The target is ZnuC, a bacterial zinc import ATP-binding protein.

Target sequence: MDDFLIRLEKVTIGYNGKGLIGPLELSIKRNQFWGIVGPNGGGKTTLLKTILGLIPPVRGEVRYGESGSLVFGYVPQSGNFDRLFPLSVAEFVAMGRYCRIPVGVGIERRDWEVVIRYLKKTGILHLRNRPFRSISGGERQRALVARALSGEPDVLILDEPTASVDVRGEAEIMGLLEEIRESRAITVLIVTHFLHTIARFADHVVFIDKDRGAFLTGKKEEVLTDSVLGDVFGLDAIIKSRV

Starting minibinder: MISELSREEFKILFFKILYEAYFLLSNGGKDVKNFILKYDEKIRELVEPAIIAAKQLVKIEKKKR

Predicted structure:
């Protein structure tokens, strides 16, 4: 019995029919924590969006091997959100609930209870009635994490989730990641340039670099060779990884 | 454009996109790329969460069968 959650079979990722890198093989199982590393522009975001089904593969197949539903939570790479969402912070986070609300049914009290729970867990409950446009970039990033979690996902996909947060916000997000890892209830894919996040949380790693045609997957120790560490994190990372 | 919508106009737009994606996917439609490309690049951050939610809703409805 194959227990994979997500499988890429001979996948070429890309945009508008133009392949960036492939063929790729990848198998992700329940309760795994995957780090995705590589240079900026190396294919990391395209890979995440291909897994999410937002970008079709140029070639090959993405399979979701479960008899049940697969709920994704998605934290996109930070962008300019200050003009898009004329919503309160609570309403923004509530967008994550609509994967759980049948067609024709409105958002209910139990959905708001989940929203409040994740506003609290991300440290922004006090902002719930503020316009989303009025909060800081770090506070917006925490709201994105809360939105992704409010859907109560099977798979949480995070694209640089701490890039726009202050030290306190980073600590809160890292605390959430620790809780998720310890619970083993959610499969996680995270793109980050912070080696300490990969070292602390990841079981498995993907290294992807379209310009070199490189795609390496496996257990963290097998993928994060000195060469990969130097390419992605610089010489300091090689020195620190030996300590 | 979207930055000038009222709260209620935004909700109407979000639910329109959500349910259009749901019906596309429910009826065997596979053209998520062209669905996304219909929208200005500036609103894709609204469209993407709608599509993710729609994909899940379709799977939930199929599981009930």
């Amino acid at each position: 019995m194959d227990d994979f959650l997500i499988r890429l079979e001979k996948v070429t990722i890309g945009y508008n029919g133009k392949g960036l890198i492939g063929p790729l093989e990848l198998s992700i199982k329940r309760n795994q924590f995957w780090g995705i590393v590589g240079p900026n522009g190396g294919g990391k975001t395209t890979l995440l969006k291909t897994i999410l089904g937002l970008i079709p593969p140029v070639r090959g197949e993405v399979r979701y091997g479960e008899s049940g539903s697969l709920v994704f939570g998605y934290v996109p790479q930070s962008g300019n959100f200050d003009r898009l969402f004329p919503l309160s912070v609570a309403e923004f986070v509530a967008m994550g609930r609509y994967c759980r609300i049948p067609v024709g049914v409105g958002i209910e009290r139990r959905d708001w209870e989940v929203v409040i729970r994740y506003l609290k867990k991300t440290g922004i409950l006090h902002l719930r009635n503020r316009p989303f446009r009025s909060i800081s970039g770090g506070e917006r990033q925490r709201a994105l994490v809360a939105r992704a979690l409010s859907g109560e996902p099977d798979v949480l996909i995070l694209d640089e989730p701490t890039a726009s947060v202050d030290v306190r916000g980073e600590a809160e997000i890292m605390g959430l990641l620790e809780e998720i890892r310890e619970s083993r209830a959610i499969t996680v894919l995270i793109v980050t340039h912070f080696l300490h996040t990969i070292a602390r949380f990841a079981d498995h790693v993907v290294f992807i670099d379209k310009d070199r045609g490189a795609f390496l997957t496996g257990k963290k120790e097998e993928v994060l060779t000195d060469s990969v560490l130097g390419d992605v994190f610089g010489l300091d990372a090689i020195i620190k990884s030996r300590v | 454009m979207i930055s000038e919508l009222s709260r209620e106009e935004f909700k109407i737009l979000f639910f329109k996109i959500l349910y259009e994606a749901y019906f596309l996917l429910s009826n065997g439609g596979k053209d998520v790329k062209n669905f996304i490309l219909k929208y200005d690049e500036k609103i894709r951050e609204l469209v993407e969460p709608a599509i993710i939610a729609a994909k899940q809703l379709v799977k939930i409805e199929k599981k009930k069968r």

All structures and binding outcomes here come from computation, and none has been checked by experiment.

## Step 1: Y19F

The starting design serves as the first template. Its Y19, on helix 1, rests against target V103, and the swap Y19F removes the hydroxyl while keeping the ring.

This is predicted to be deleterious, so the template keeps Y19. F19 only grazes V103, although binder S3 picks up a contact with target L84. The hydroxyl may give the side chain the reach or orientation it needs to meet the valine.

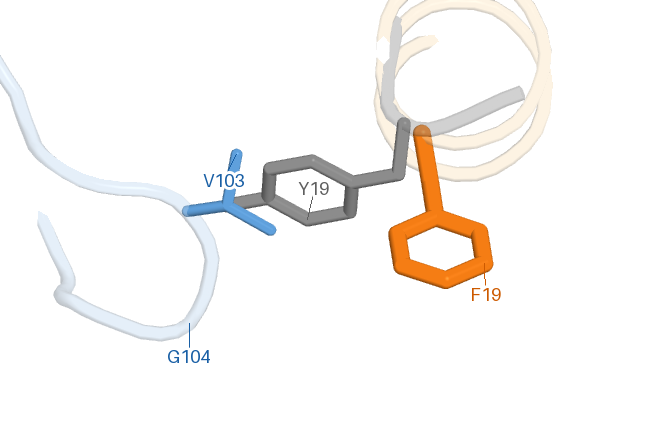
Y19F beside target V103 and G104, with the old side chain in gray, the new one in orange and target residues in blue. Each close-up shows one of several predicted models, with close polar atoms joined by dashes; the text counts only contacts that most of the models share.

## Step 2: S3W/F14V

Binder S3, in the N-terminal loop, touches target R83 and hydrogen-bonds through its backbone to target R133. F14, on helix 1, lies against target M95 and Y98.

Computed binding goes down, and both swaps are discarded. W3 contacts target L84 in place of the serine's two partners, while V14 keeps Y98 but loses M95. Binder L46 now touches M95, among other small gains. Valine is probably too short to span both of the phenylalanine's partners, but the lost hydrogen bond at position 3 could matter too.

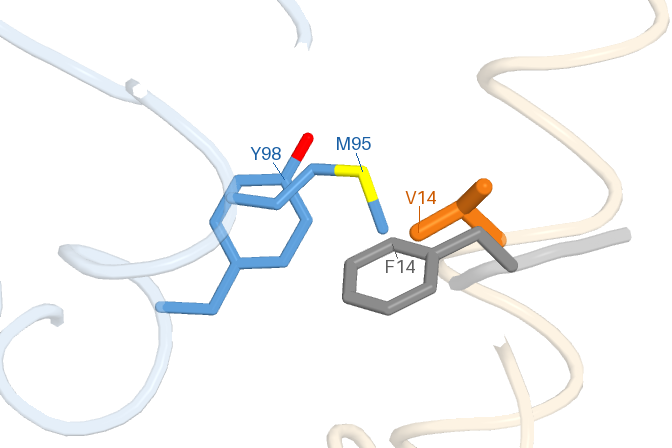
F14V with target M95 and Y98.

## Step 3: L18F/K62R

On helix 1, binder L18 just brushes target Y98. K62, near the end of helix 3, has no consistent partner on the target.

The pair is predicted to be beneficial and becomes the new template. F18 settles against Y98, whereas R62 remains without a steady contact. On helix 3, L57 gains target I101 and P102, I60 gains target V71, and I51 loses target L54. A larger, flat side chain meeting the tyrosine ring is a plausible explanation, though neither swap is tested alone.

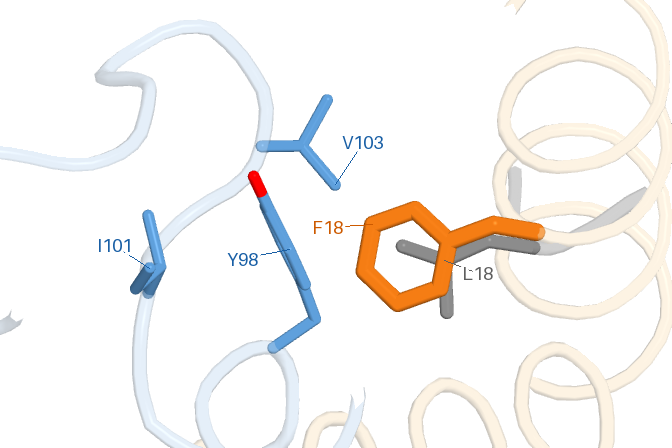
L18F with target Y98, I101 and V103.

## Step 4: K63R

Binder K63 sits at the C-terminal end of helix 3, touching target S69. Arginine keeps the positive charge and offers more hydrogen-bond donors.

The swap is predicted to be neutral, and the template stays as it is. R63 adds a hydrogen bond to S69, while binder L57 loses target P102. A polar bond at the edge of an interface competes with water, which may be why it brings so little.

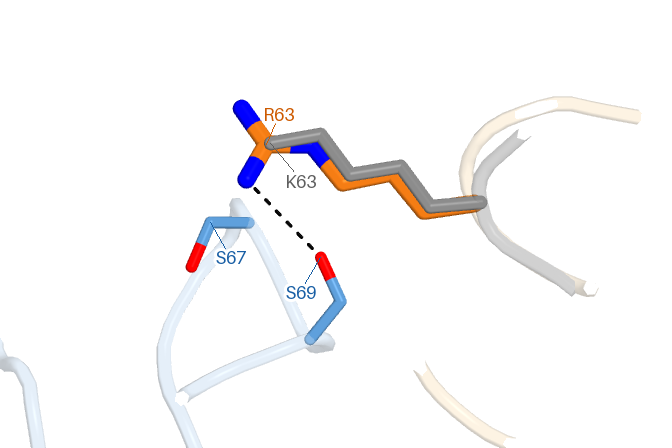
K63R near target S67 and S69.

## Step 5: F18Y

F18Y adds a hydroxyl to the helix 1 ring that lies against target Y98.

Predicted affinity is lower, so F18 stays. Y18 keeps the contact and also hydrogen-bonds to the backbone of Y98, so the contacts alone do not explain the decline. Possibly the new bond fails to repay the cost of stripping water from the hydroxyl in largely nonpolar surroundings.

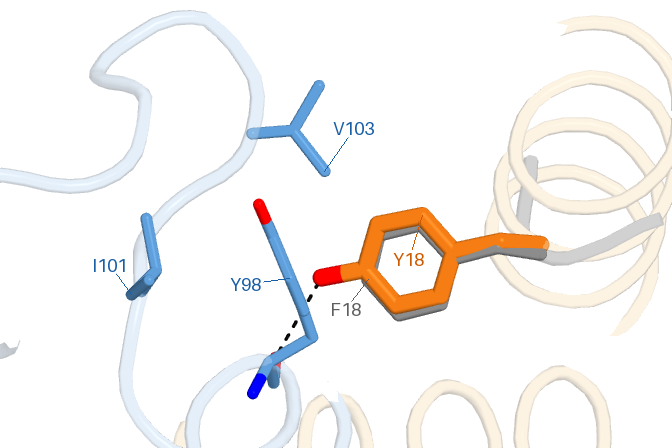
F18Y with target Y98, I101 and V103.

## Step 6: Q56N

Binder Q56, on helix 3, contacts target V71, F72 and C99 and hydrogen-bonds to the backbone of F72, in a β-strand. Asparagine carries the same amide on a side chain one carbon shorter.

Computed binding goes up, and N56 enters the template. It retains all three partners and the hydrogen bond. Nearby, binder K59 now touches target S69 and bonds to the backbone of target L70. Binder K11 gains target L87, while L57 loses target I101 and P102. The shorter amide may let this end of the helix sit closer to the strand, with less flexibility to give up on binding.

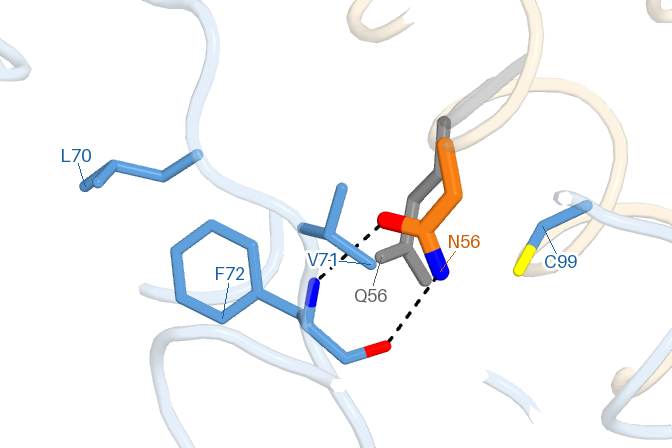
Q56N with target L70, V71, F72 and C99.

## Step 7: K63R

K63R returns, this time on the template containing N56. The binder's lysine still touches target S69.

Predicted affinity is essentially unchanged, and the lysine is retained. R63 bonds to the backbone of S69 and forms a salt bridge with target D154, but it also comes close to the positive charge of target R100. Attraction and repulsion may offset each other, or, as step 4 suggests, this peripheral position may simply contribute little.

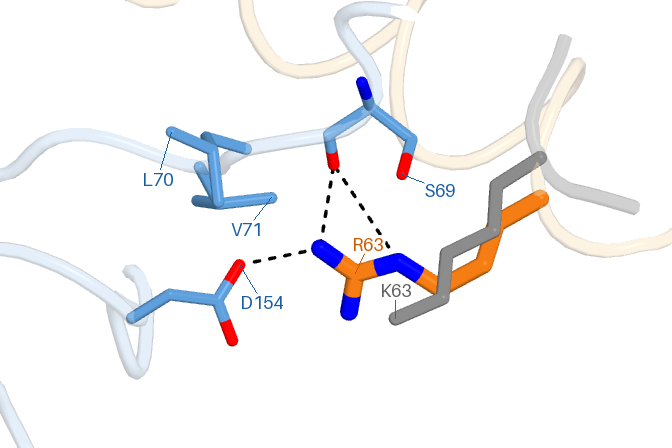
K63R with target S69, L70, V71 and D154.

## Step 8: K11F/K42E

Binder K11, on helix 1, touches target L87 and forms a salt bridge with target E91. K42, in the loop before helix 3, leans on target F81 and L84.

The two swaps are predicted to be tolerated, without a gain, and are not carried forward. F11 keeps L87 but cannot make the salt bridge, and E42 retains only a faint contact with L84. Binder L46 also loses target L84 and F85. Meanwhile, binder E4 forms a salt bridge with target R133, and L5 makes a backbone hydrogen bond with target R83. These N-terminal gains may balance the losses.

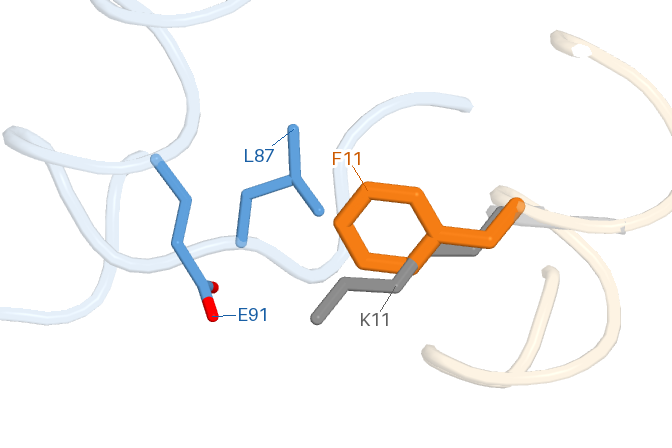
K11F with target L87 and E91.

## Step 9: L57K

L57K places a charged side chain on helix 3, where the binder's leucine contacts target C99.

Computed binding holds level, leaving the template unchanged. K57 still meets C99 and adds a hydrogen bond to the backbone of target I101. Binder K63 gains a salt bridge with target D154, while a few contacts elsewhere disappear, including that of binder F14 with target Y98. Lysine's hydrocarbon stem can probably stand in for leucine as long as its charged tip finds a polar partner.

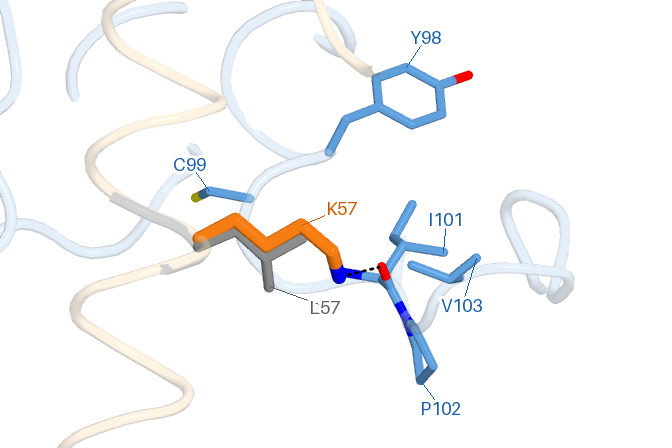
L57K with target Y98, C99, I101, P102 and V103.

## Step 10: F10E/N56I

Binder F10, on helix 1, nestles among target F85, P86, L87 and M95. N56, on helix 3, touches target V71, F72 and C99 and bonds to the F72 backbone.

This combination is predicted to be severely damaging and is dropped. The variant cannot be placed reliably on the target, so its contacts are unknown. Glutamate would bring a charge into a hydrophobic patch, and an isoleucine side chain cannot replace the amide's hydrogen bond. Either could contribute, and this step does not separate them.

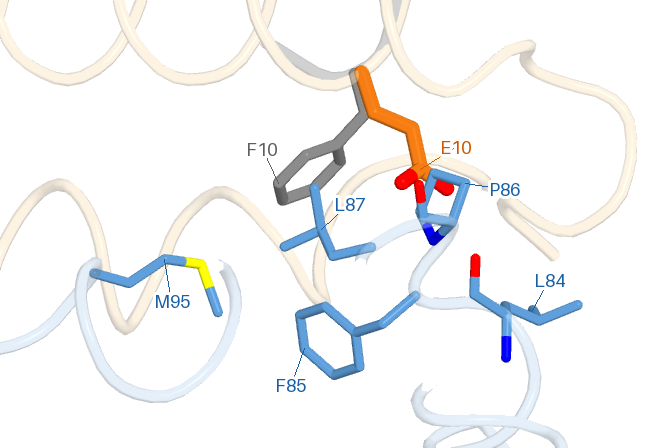
F10E, with the variant laid onto the template's pose, beside target L84, F85, P86, L87 and M95.

## Step 11: K11Y

K11Y changes only the binder lysine that touches target L87 and pairs with target E91.

The predicted effect is neutral, and K11 remains. Y11 keeps L87 and gives up the salt bridge. Binder M1 and I2 gain target F81 and F85 respectively, while binder E41, K42 and L46 lose contacts with target F81 or L84. Together with step 8, this suggests that the salt bridge from position 11 is dispensable, perhaps because binder R7 also pairs with E91.

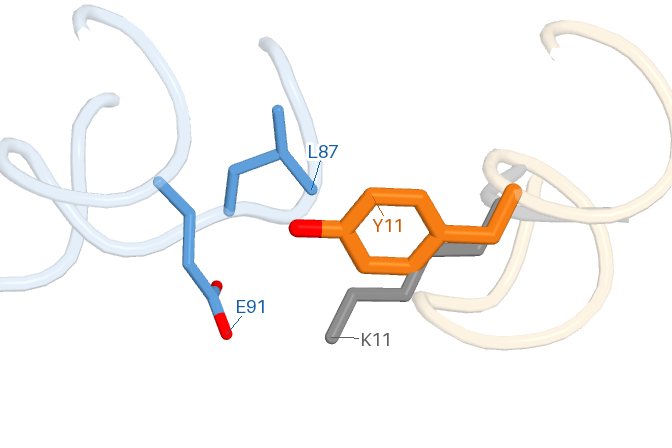
K11Y with target L87 and E91.

## Step 12: L5R/I51L

Both binder residues make only glancing contacts: L5, in the N-terminal loop, with target P86, and I51, on helix 3, with target L54.

The swaps are expected to hurt, and neither is kept. L51 and binder V32 both engage L54, but R5 finds no lasting partner. Binder F10 loses target M95, and E41 and K42 lose target F81. Poorer coverage of these hydrophobic residues may outweigh the gain at L54, although it is unclear which swap causes it.

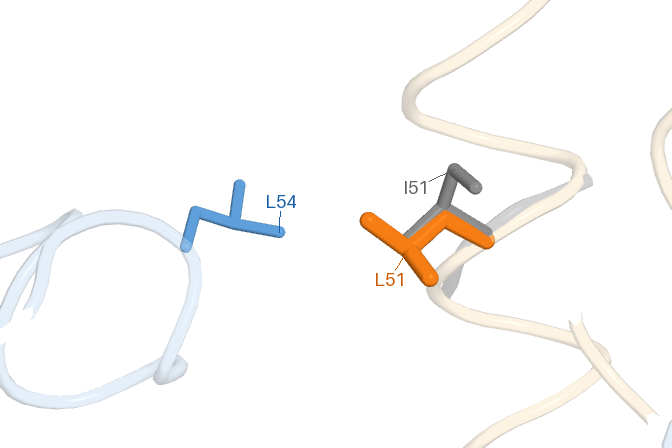
I51L beside target L54.

## Step 13: E41V/A53I

Binder E41, in the loop before helix 3, touches target F81. A53 is a small helix 3 residue facing target Y98 and C99.

Predicted affinity barely moves, so the template stands. V41 makes no regular contact, while I53 keeps both partners and adds target G96. Helix 3 also gains contacts with target L52 and L54, but binder F10 loses target M95 and F14 loses target Y98. Position 53 appears to have room for a larger side chain, with any gain here possibly cancelled by the losses along helix 1.

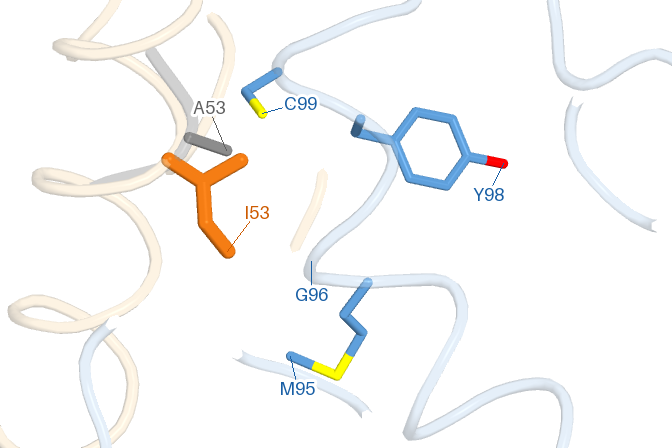
A53I with target M95, G96, Y98 and C99.

## Step 14: P49L/A53L

These swaps lie one turn apart on helix 3. Binder P49 contacts target M95 and R147, and A53 faces target Y98 and C99.

Together they are expected to help, and both join the template. L49 keeps R147 but not M95, and L53 touches G96 and C99, giving up Y98. Binder I2 gains target F81, V32 gains target L54, and S3 regains its backbone bond to target R133, while some other contacts with F81 and Y98 fade.

Replacing proline restores a backbone NH and may steady the helix. Leucine also suits helices better than the β-branched isoleucine tried at position 53. Both explanations are plausible, and the benefit cannot be assigned to either swap.

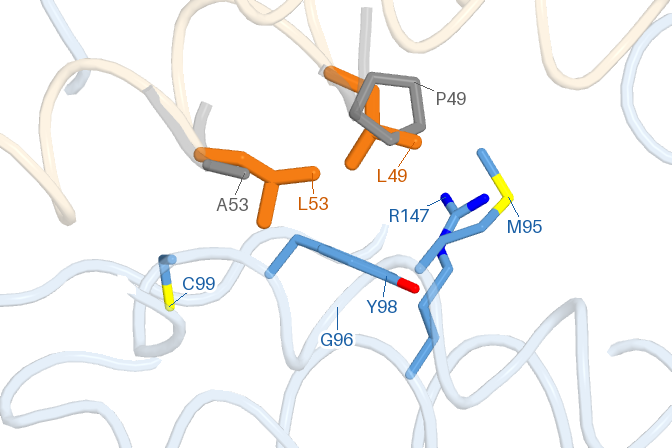
P49L/A53L with target M95, G96, Y98, C99 and R147.

## Step 15: F10E/E61Y

F10E again replaces the binder ring that lies among target F85, P86, L87 and M95. Its companion swap is on helix 3, where E61 only skims target P102 and V103.

Computed binding goes down sharply, and the template is left alone. E10 touches F85 and P86 and bonds to the F85 backbone, but loses L87 and M95. Y61 rests on P102. Binder I2, S3 and R7 also lose contacts, suggesting that the whole N-terminal segment loosens. F10E is common to this large drop and that of step 10, making it the likely cause, though it is never tested alone.

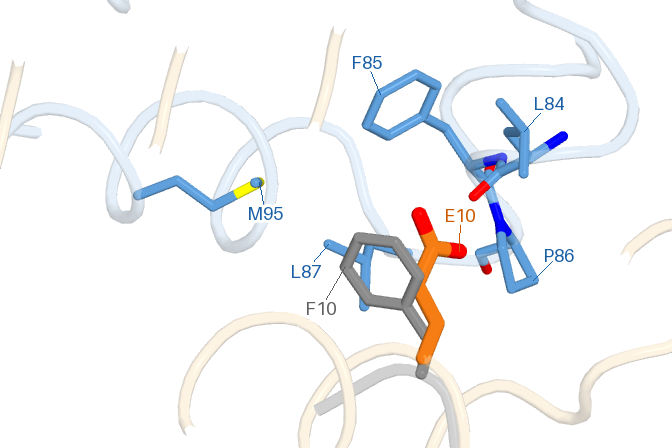
F10E with target L84, F85, P86, L87 and M95.

## Step 16: E45F/I52V

On helix 3, binder E45 touches target F81, and binder I52 fits among target L52, L54 and Y74.

The pair is predicted to be neutral and is not adopted. F45 reaches both F81 and F85, and V52 keeps all three of the isoleucine's partners. However, binder I2 and L46 lose F81, so the new ring may be taking over surface that was already covered.

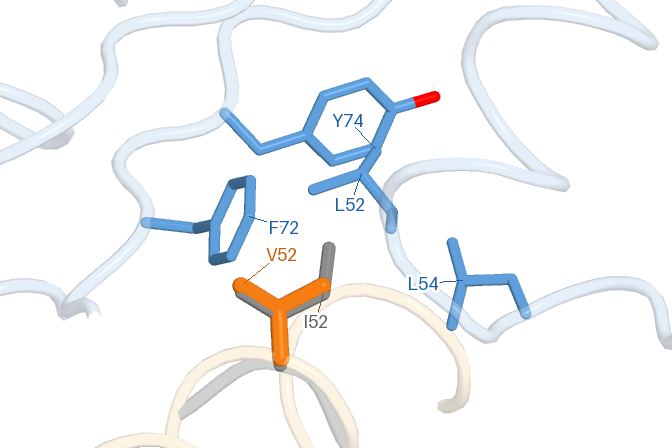
I52V with target L52, L54, F72 and Y74.

## The resulting design

The best design is the template from step 14, which differs from the start by L18F/P49L/A53L/Q56N/K62R. Its predicted affinity is much higher than the starting design's, and its interface is modelled with confidence.

Final sequence: MISELSREEFKILFFKIFYEAYFLLSNGGKDVKNFILKYDEKIRELVELAIILAKNLVKIERKKR

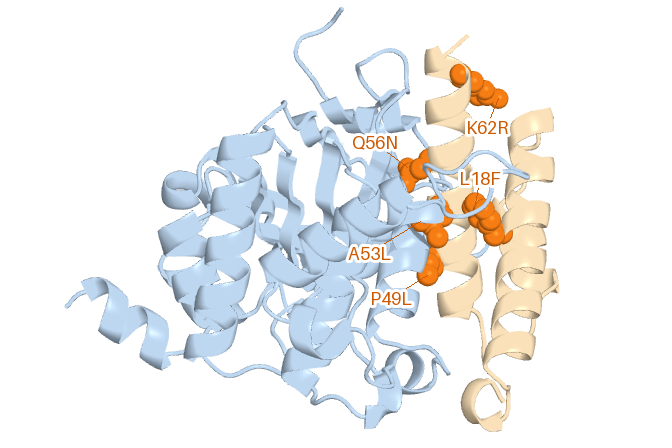
The final complex, with the target in pale blue, the binder in pale orange and the side chains that differ from the start as orange spheres.

## What ZnuC asks of a binder

The predictions favor a row of aromatic residues on helix 1. F10 covers target F85, P86, L87 and M95 and appears to be a main anchor. F14 meets target M95, F15 and F18 meet target Y98, and Y19 and Y22 meet target V103. The hydroxyl preference depends on position, with phenylalanine favored at 18 and tyrosine at 19.

On helix 3, they favor leucines at 49 and 53 as a pair, against target R147, G96 and C99, and a short amide at 56 that bonds to the target's F72 backbone. An aliphatic side chain at 52 fits the patch formed by target L52, L54 and Y74. Salt bridges from binder R7 to target E91 and from binder E48 to target K49 persist in the final model, though neither is tested directly.

Positions 11, 57 and 63 tolerate the alternatives tried, and extra polar bonds at 57 and 63 bring no predicted gain. Above all, the predictions argue against a negative charge at position 10. Shrinking F14 and removing the amide at 56 also look risky, although each is seen only alongside another swap.